An isoleucine on a β-strand of the target sits at the heart of this site, ringed by nonpolar side chains from the starting binder. The target is an HTH LytTR-type domain-containing protein from an unclassified Pseudomonas, and the binder is a 63-residue miniprotein.

Target sequence: MILKAYRDARFHYMNAREFAAFKADNKYLVGVTAGGREWLLQEGLTLKAIEALLPDMVRLNRGVLVKRALLTEIIRVRVGSNIAITVVTTVGNYTLARRNCVKTIVEIIEHNLRRKKARIYPLESPE

Starting binder: MSKKEKINSIADIIADLMKEQGAEKVTLENADGKEVTIKGKVTDKNRKEFKRLLKKAVKEILQ

Predicted structure:
């Protein structure tokens, strides 16, 4: 899917797969590439539609999709009787909206860690 | 995103949450079960100073 993206006072045509994350910002979506650059995306896009198109994305809350491979850690933040879950990613840190998704998010993170270890070309100990 | 940027961002999320709820303490816990507790109430006047405490706690929990 090719998206019209705005940055540097001009429009660009980018494949949706080029983005590491999508964020809702009022009536627009913002696409974030792996380097952290942000593009204002064309009108009429919804996170629901992008989520359905891109199976490698995971929904963290109402306003955020992130590539599942980029999830690195969670932090449980307990305030009174409430617990908020912060998901740490390579392109941002986000609150997890649904507590019933915590197990899925942890499984994704554990899978990512195993894949890194399995793909390690000699990760030499720093001496 | 650098480690310093991650710590700063998480500290902001925590401070916003504490202020929104009027909390007087927060406990952070990572997947390994390590915990850090910070006591205090976030106000507009003390936010910068309190955020330094939160950043230390976040740094510890991410080790």
């Amino acid at each position: 899917m090719i998206l019209k993206a705005y940055r540097d006072a001009r429009f660009h045509y980018m494949n949706a797969r080029e983005f590491a994350a999508f964020k809702a910002d009022n009536k627009y979506l913002v696409g974030v590439t792996a380097g952290g650059r942000e593009w204002l995306l064309q009108e009429g896009l919804t996170l629901k539609a992008i989520e359905a198109l891109l199976p490698d994305m995971v929904r963290l809350n109402r306003g955020v999709l992130v590539k599942r491979a980029l999830l690195t850690e969670i932090i449980r933040v307990r305030v009174g009787s409430n617990i908020a879950i912060t998901v740490v990613t390579t392109v941002g840190n986000y609150t997890l909206a649904r507590r019933n998704c915590v197990k899925t998010i942890v499984e994704i993170i554990e899978h990512n860690l195993r894949r890194k270890k399995a793909r390690i070309y000699p990760l030499e100990s720093p001496e | 995103m650098s480690k310093k940027e991650k710590i700063n961002s998480i500290a902001d999320i925590i401070a916003d949450l504490m202020k929104e709820q009027g909390a007087e303490k927060v406990t952070l816990e990572n997947a390994d079960g390590k915990e850090v507790t910070i006591k205090g109430k976030v106000t507009d006047k003390n936010r910068k100073e309190f955020k330094r405490l939160l950043k230390k706690a976040v740094k510890e929990i991410l080790q």

Every structure here is computed, and every effect on binding is estimated from those models rather than measured.

That isoleucine is the target's I75. The binder's first strand pairs with the target backbone at R76 and R78, while its first helix lies across I75, V77, V79, V88 and N93. Residues numbered up to 63 are the binder's here, and higher numbers are the target's. Each variant is made from and compared with the working design, the best so far.

What does T27->I, in the binder's first strand, do?

Prediction: Computed binding stays about level, and the substitution is not kept. Both residues rest against the target's R78 and pair with it through the backbone, a bond that needs no particular side chain.

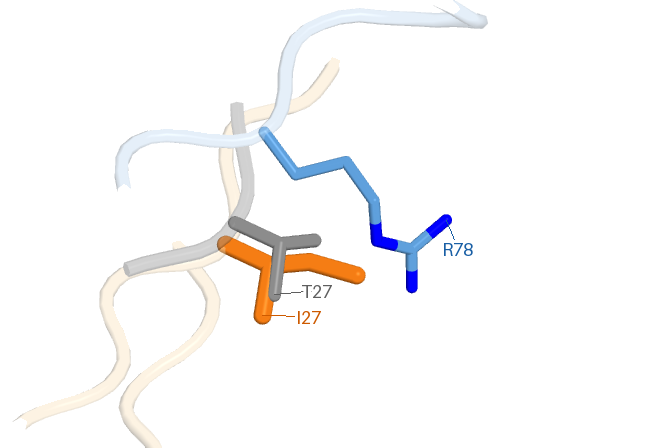
T27->I beside target R78, with the old side chain gray, the new one orange and target residues blue. These views use one predicted model apiece and draw its polar contacts as dashes; the text follows the consensus of the predictions, so the two can differ.

How does K6->Y, in the first helix, fare?

Prediction: It is predicted to diminish binding. K6 lies against target V88 and makes a backbone hydrogen bond to N93, whereas with tyrosine the binder cannot be placed reliably. A rigid ring may be a poor substitute for flexible, charged lysine here.

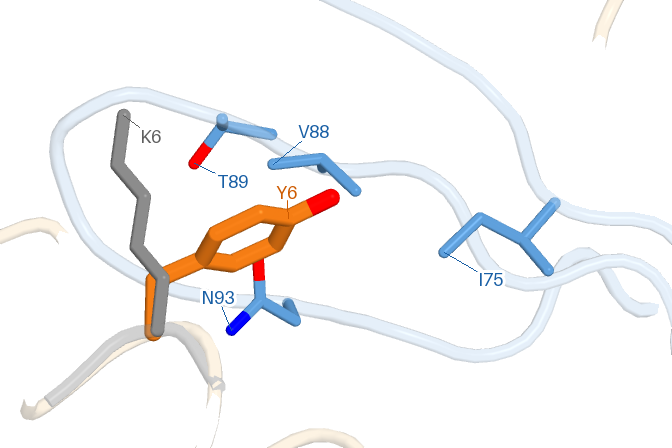
K6->Y laid onto the earlier design's pose, with target I75, V88, T89 and N93.

What about V26->R in the first strand with I61->A in the second helix?

Prediction: Computed binding goes down. V26 normally covers target V79 and I61 covers I75, but the variant has no dependable pose. Either adding charge to a nonpolar contact or trimming one away could be responsible.

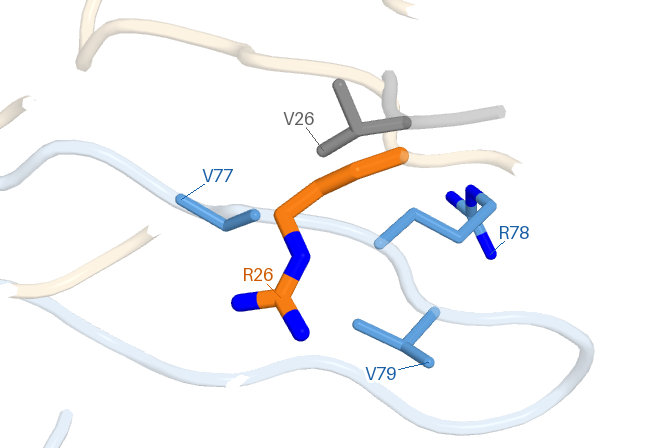
V26->R near target V77, R78 and V79.

What happens when K6->Q joins L62->Y, near the binder's C-terminus?

Prediction: The pair is predicted to diminish binding. The model no longer settles on a placement, leaving the contacts of K6 with target V88 and of L62 with I75 in doubt. The two effects cannot be separated.

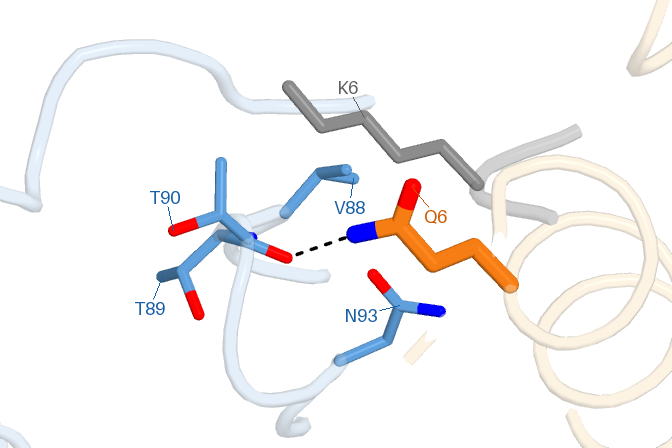
K6->Q near target V88, T89, T90 and N93.

How do the loop substitutions A31->S and V42->L affect things?

Prediction: Computed binding holds steady, and neither is kept. A31 only grazes target I74, while serine hydrogen-bonds to E73, which L62 now also meets. Binder S9 and I13 lose their contacts with N93, perhaps cancelling the gain. Position 42 has no lasting target contact either way.

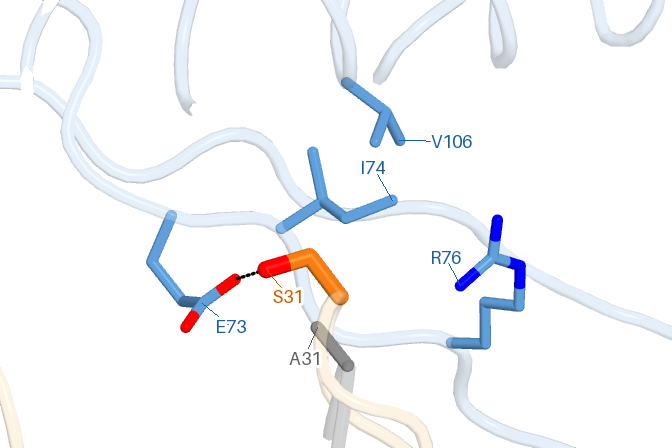
A31->S among target E73, I74, R76 and V106.

What follows from V26->I in the first strand?

Prediction: There is little change in computed binding, so valine stays. Isoleucine covers target V79 as valine does, suggesting room for an extra carbon. Elsewhere, binder L17 picks up V77 while Q21 loses its hydrogen bond to N82.

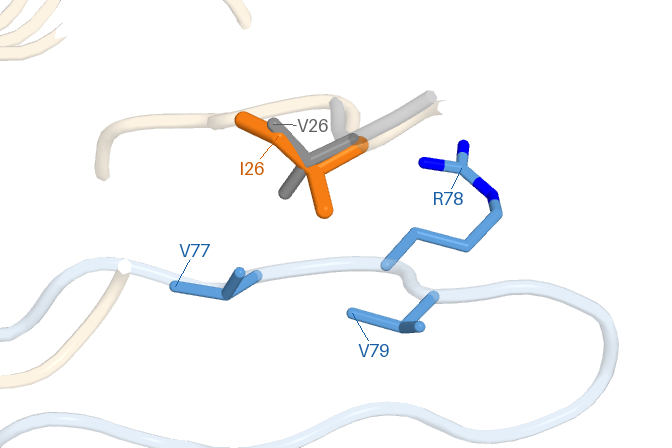
V26->I near target V77, R78 and V79.

What if M1->F, at the N-terminus, comes with K6->F?

Prediction: Computed binding goes down. M1 lies on target G92 and K6 on V88, and with rings at both positions the pose becomes uncertain. This echoes K6->Y, though M1->F may contribute.

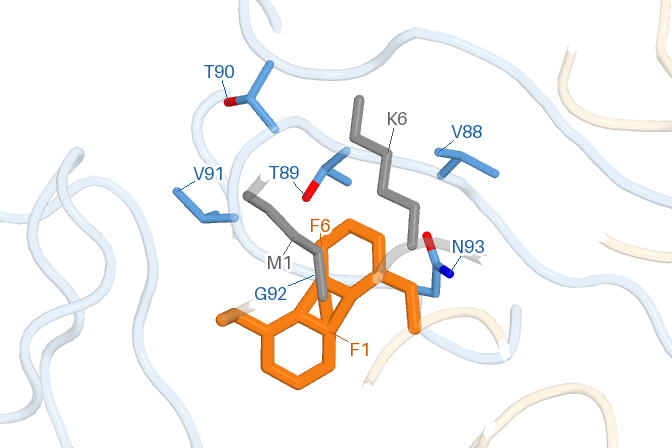
M1->F and K6->F along the target stretch from V88 to N93.

How does the first helix take I10->F with Q21->L?

Prediction: Together they are predicted to diminish binding. I10 fits against target I75 and N93, and Q21 touches V79 while hydrogen-bonding to N82. No trustworthy pose emerges for the variant. Phenylalanine may crowd its site, and leucine's side chain cannot make that hydrogen bond.

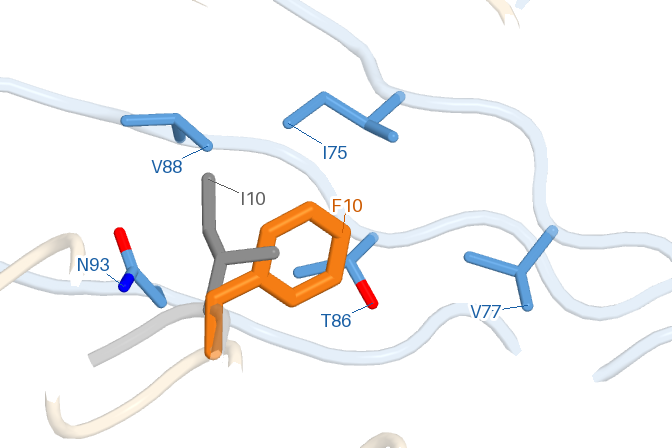
I10->F among target I75, V77, T86, V88 and N93.

What does K6->Y do alongside L28->M in the first strand?

Prediction: Computed binding goes down, and the starting binder remains the working design. L28 ordinarily spans target I75 and V77, but the variant's placement is unclear. Since K6->Y does this alone, little can be learned about the methionine.

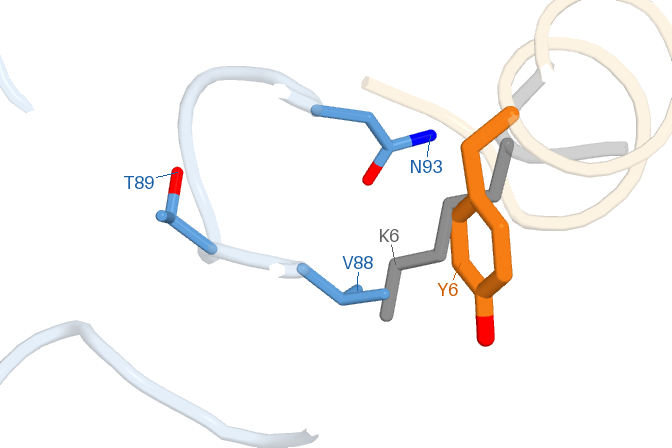
K6->Y near target V88, T89 and N93.

What is the effect of A31->M, in the loop after the first strand?

Prediction: Computed binding goes up sharply, and M31 enters the working design. Where alanine merely brushes target I74, methionine lies against E73 and I74 and reaches I109 on a target helix, with a backbone hydrogen bond to E73. Serine makes that bond too without a net gain, so the long nonpolar side chain is the likely cause.

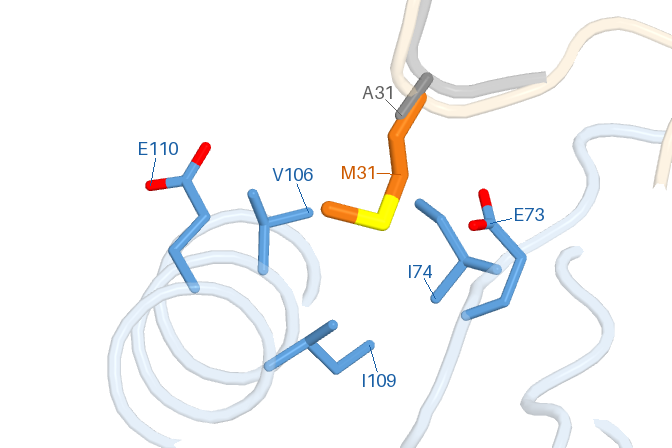
A31->M among target E73, I74, V106, I109 and E110.

How does M31->H compare at the same loop position?

Prediction: It is predicted to diminish binding greatly. Histidine keeps target E73 and I74 and adds a hydrogen bond to E73, but it misses I109, and binder S9 loses its bond to N93. A polar bond apparently cannot replace nonpolar contact with the helix.

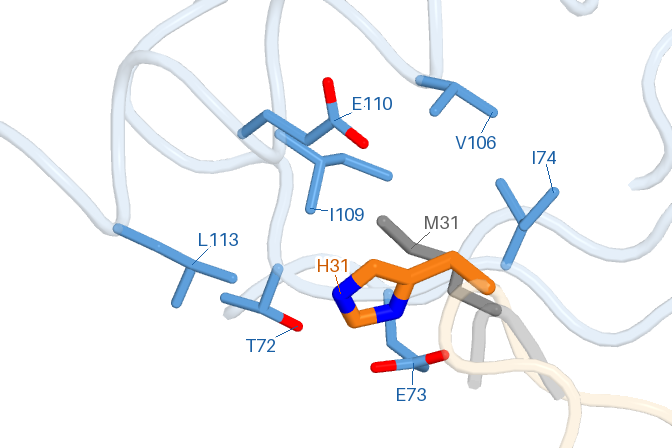
M31->H among target E73, I74, V106 and I109.

What comes of M31->Q combined with I14->L in the first helix?

Prediction: Computed binding goes down steeply. Leucine retains isoleucine's contact with target V77. Glutamine touches E73 and I74 and hydrogen-bonds to the I74 backbone, but gives up I109. Its polar tip is the likelier culprit, although I14->L is not tested alone.

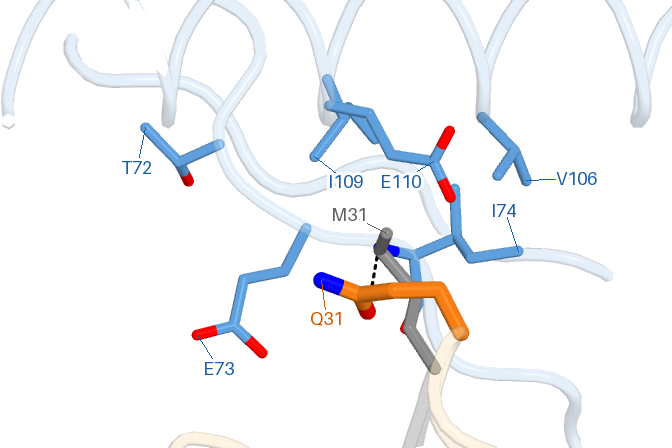
M31->Q among target E73, I74, V106 and I109.

What happens when I14->V and Q21->N shorten two side chains of the first helix?

Prediction: The pair is predicted to boost binding, and both are carried forward. V14 still meets target V77, and N21 still touches V79 and hydrogen-bonds to N82. Binder L17 gains V77 and A84, and Q63 gains a backbone hydrogen bond to E73, while L62 leaves I75. Shorter side chains may let the helix settle closer, but neither substitution can be credited alone.

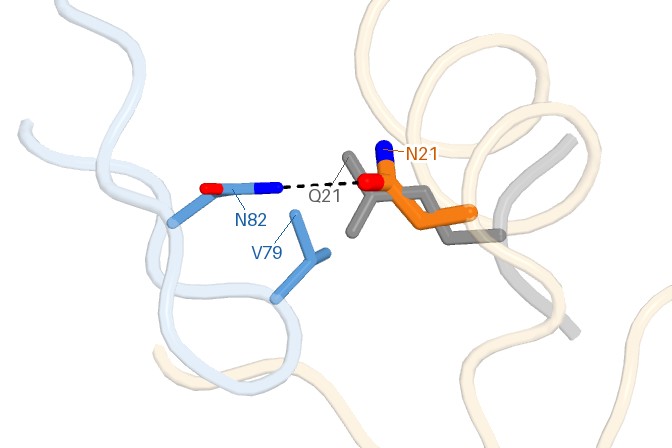
Q21->N beside target V79 and N82.

How about E29->D in the first strand together with M31->Y?

Prediction: Computed binding goes far down. Aspartate keeps the backbone pairing with target R76, but the salt bridge moves from R78 to R76. Tyrosine retains I74 and trades E73 and I109 for R76 and V102. Among other shifts, binder L17 swaps A84 for V79. Losing I109 again is a plausible cause, though not an isolated one.

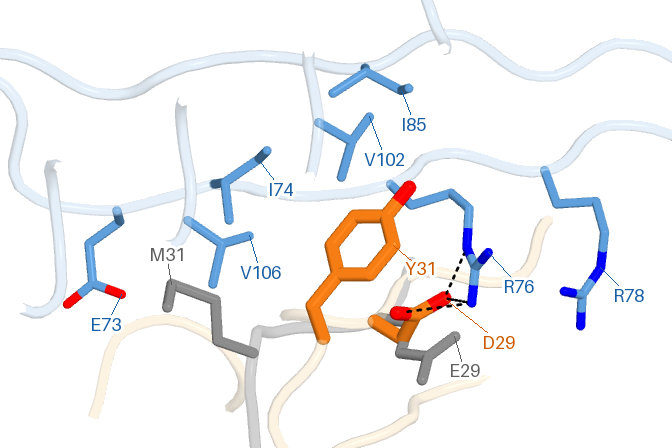
E29->D and M31->Y with target E73, I74, R76, R78 and V102.

What does K6->I do with A23->L, in the loop after the first helix?

Prediction: They are predicted to diminish binding severely. K6 rests on target V88 and A23 on V79, and the variant finds no convincing pose. Leucine may be too large for alanine's niche, but every variant lacking K6 shows this same uncertainty.

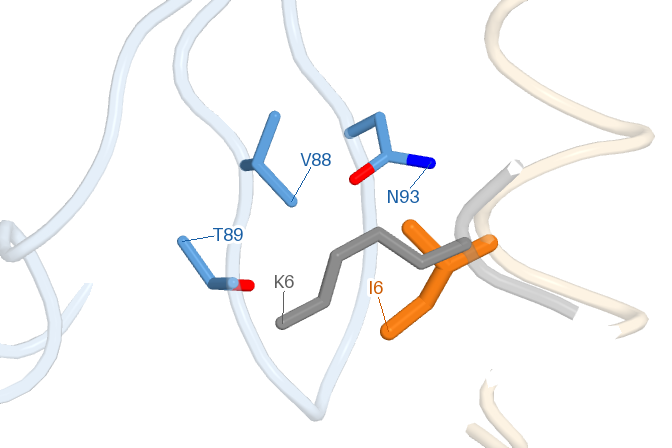
K6->I near target V88, T89 and N93.

What if S9->K, in the first helix, accompanies T27->I?

Prediction: Computed binding goes down by a wide margin. Serine's hydrogen bond to target N93 gives way to a glancing touch from lysine, and binder I13 also loses N93. I27 keeps the backbone pairing with R78 and leans on it. Because T27->I alone is neutral in the starting binder, S9->K is the stronger suspect.

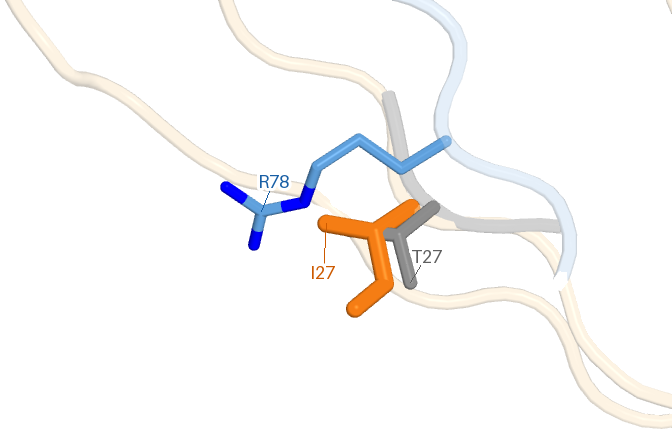
T27->I beside target R78.

How do T27->Q in the first strand and I61->L in the second helix fare?

Prediction: This variant is predicted to diminish binding. Glutamine preserves the backbone pairing with target R78, but leucine scarcely reaches I75, which isoleucine covers. Binder K6 slips off V88, L17 leaves A84 and E29 loses its salt bridge to R78. New backbone bonds and L62's return to I75 apparently do not compensate.

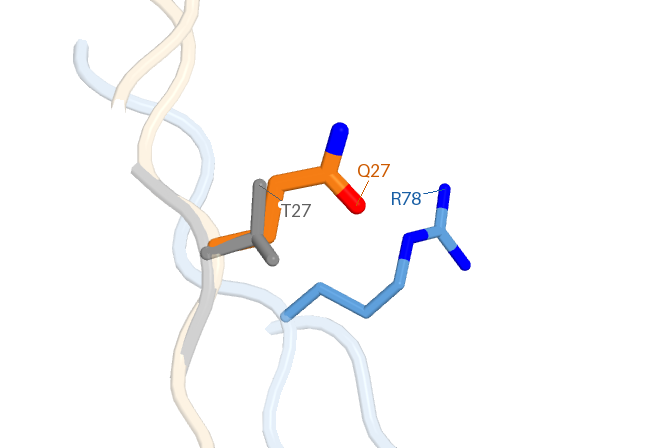
T27->Q beside target R78.

What results from K25->G in the first strand and E35->Q in the second?

Prediction: Computed binding goes up, and both substitutions join the working design. Before and after, position 25 only skims target R78 and V79, and position 35 only skims R78. The contacts do not explain the gain.

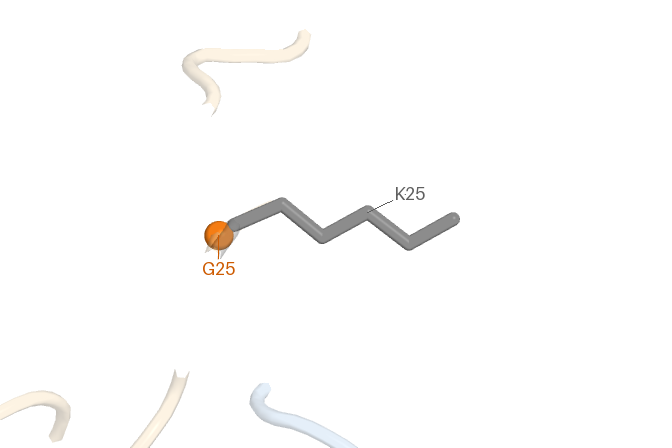
K25->G, with no target residue close enough to be drawn.

What do I10->Y and M18->K do in the first helix?

Prediction: Computed binding goes down heavily, and neither is kept. Tyrosine loses I10's hold on target I75 and N93, and lysine loses M18's faint contact with V79. The binder shifts, pulling M1 off T90 and G92 and K6 off V88, while V58 moves onto I75. As with I10->F, a ring may not fit, though both come with a second substitution.

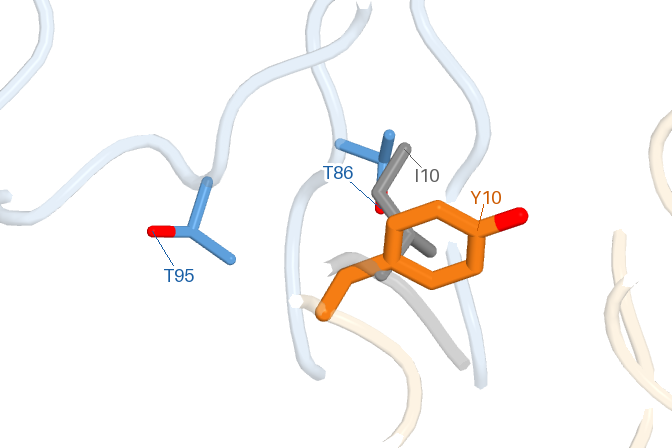
I10->Y near target T86 and T95, with the old binder laid onto the new pose.

The best design overall carries I14->V, Q21->N, K25->G, A31->M and E35->Q. Its computed binding is far above that of the starting binder, and its interface is modelled with confidence.

Final binder: MSKKEKINSIADIVADLMKENGAEGVTLENMDGKQVTIKGKVTDKNRKEFKRLLKKAVKEILQ

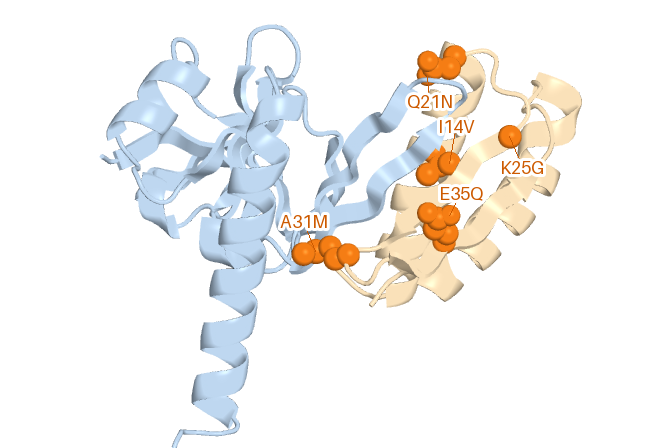
The whole final complex, with the target pale blue, the binder pale orange and side chains that differ from the start as orange spheres.

What does this target want from a binder?

The predictions favor a binder strand that pairs with the backbone of target R76 and R78 through positions 29 and 27. Around it, aliphatic side chains at 10, 14, 17, 23, 26, 28 and 61 cover the target's nonpolar ridge of I75, V77 and V79. The clearest preference is for methionine at 31, long, flexible and nonpolar enough to reach past I74 to V106 and I109.

Along the first helix, they favor lysine at 6 against target V88, a small hydrogen-bonding serine at 9 facing N93, and an amide at 21 for N82. V14 with N21, and G25 with Q35, are supported only as pairs.

They argue against tyrosine at 6 and histidine at 31, each tested alone. Combined substitutions also suggest avoiding other replacements of K6, polar or aromatic residues at 31, rings at 10, long positive side chains at 9 or 26, and changes that loosen I61's contact with target I75.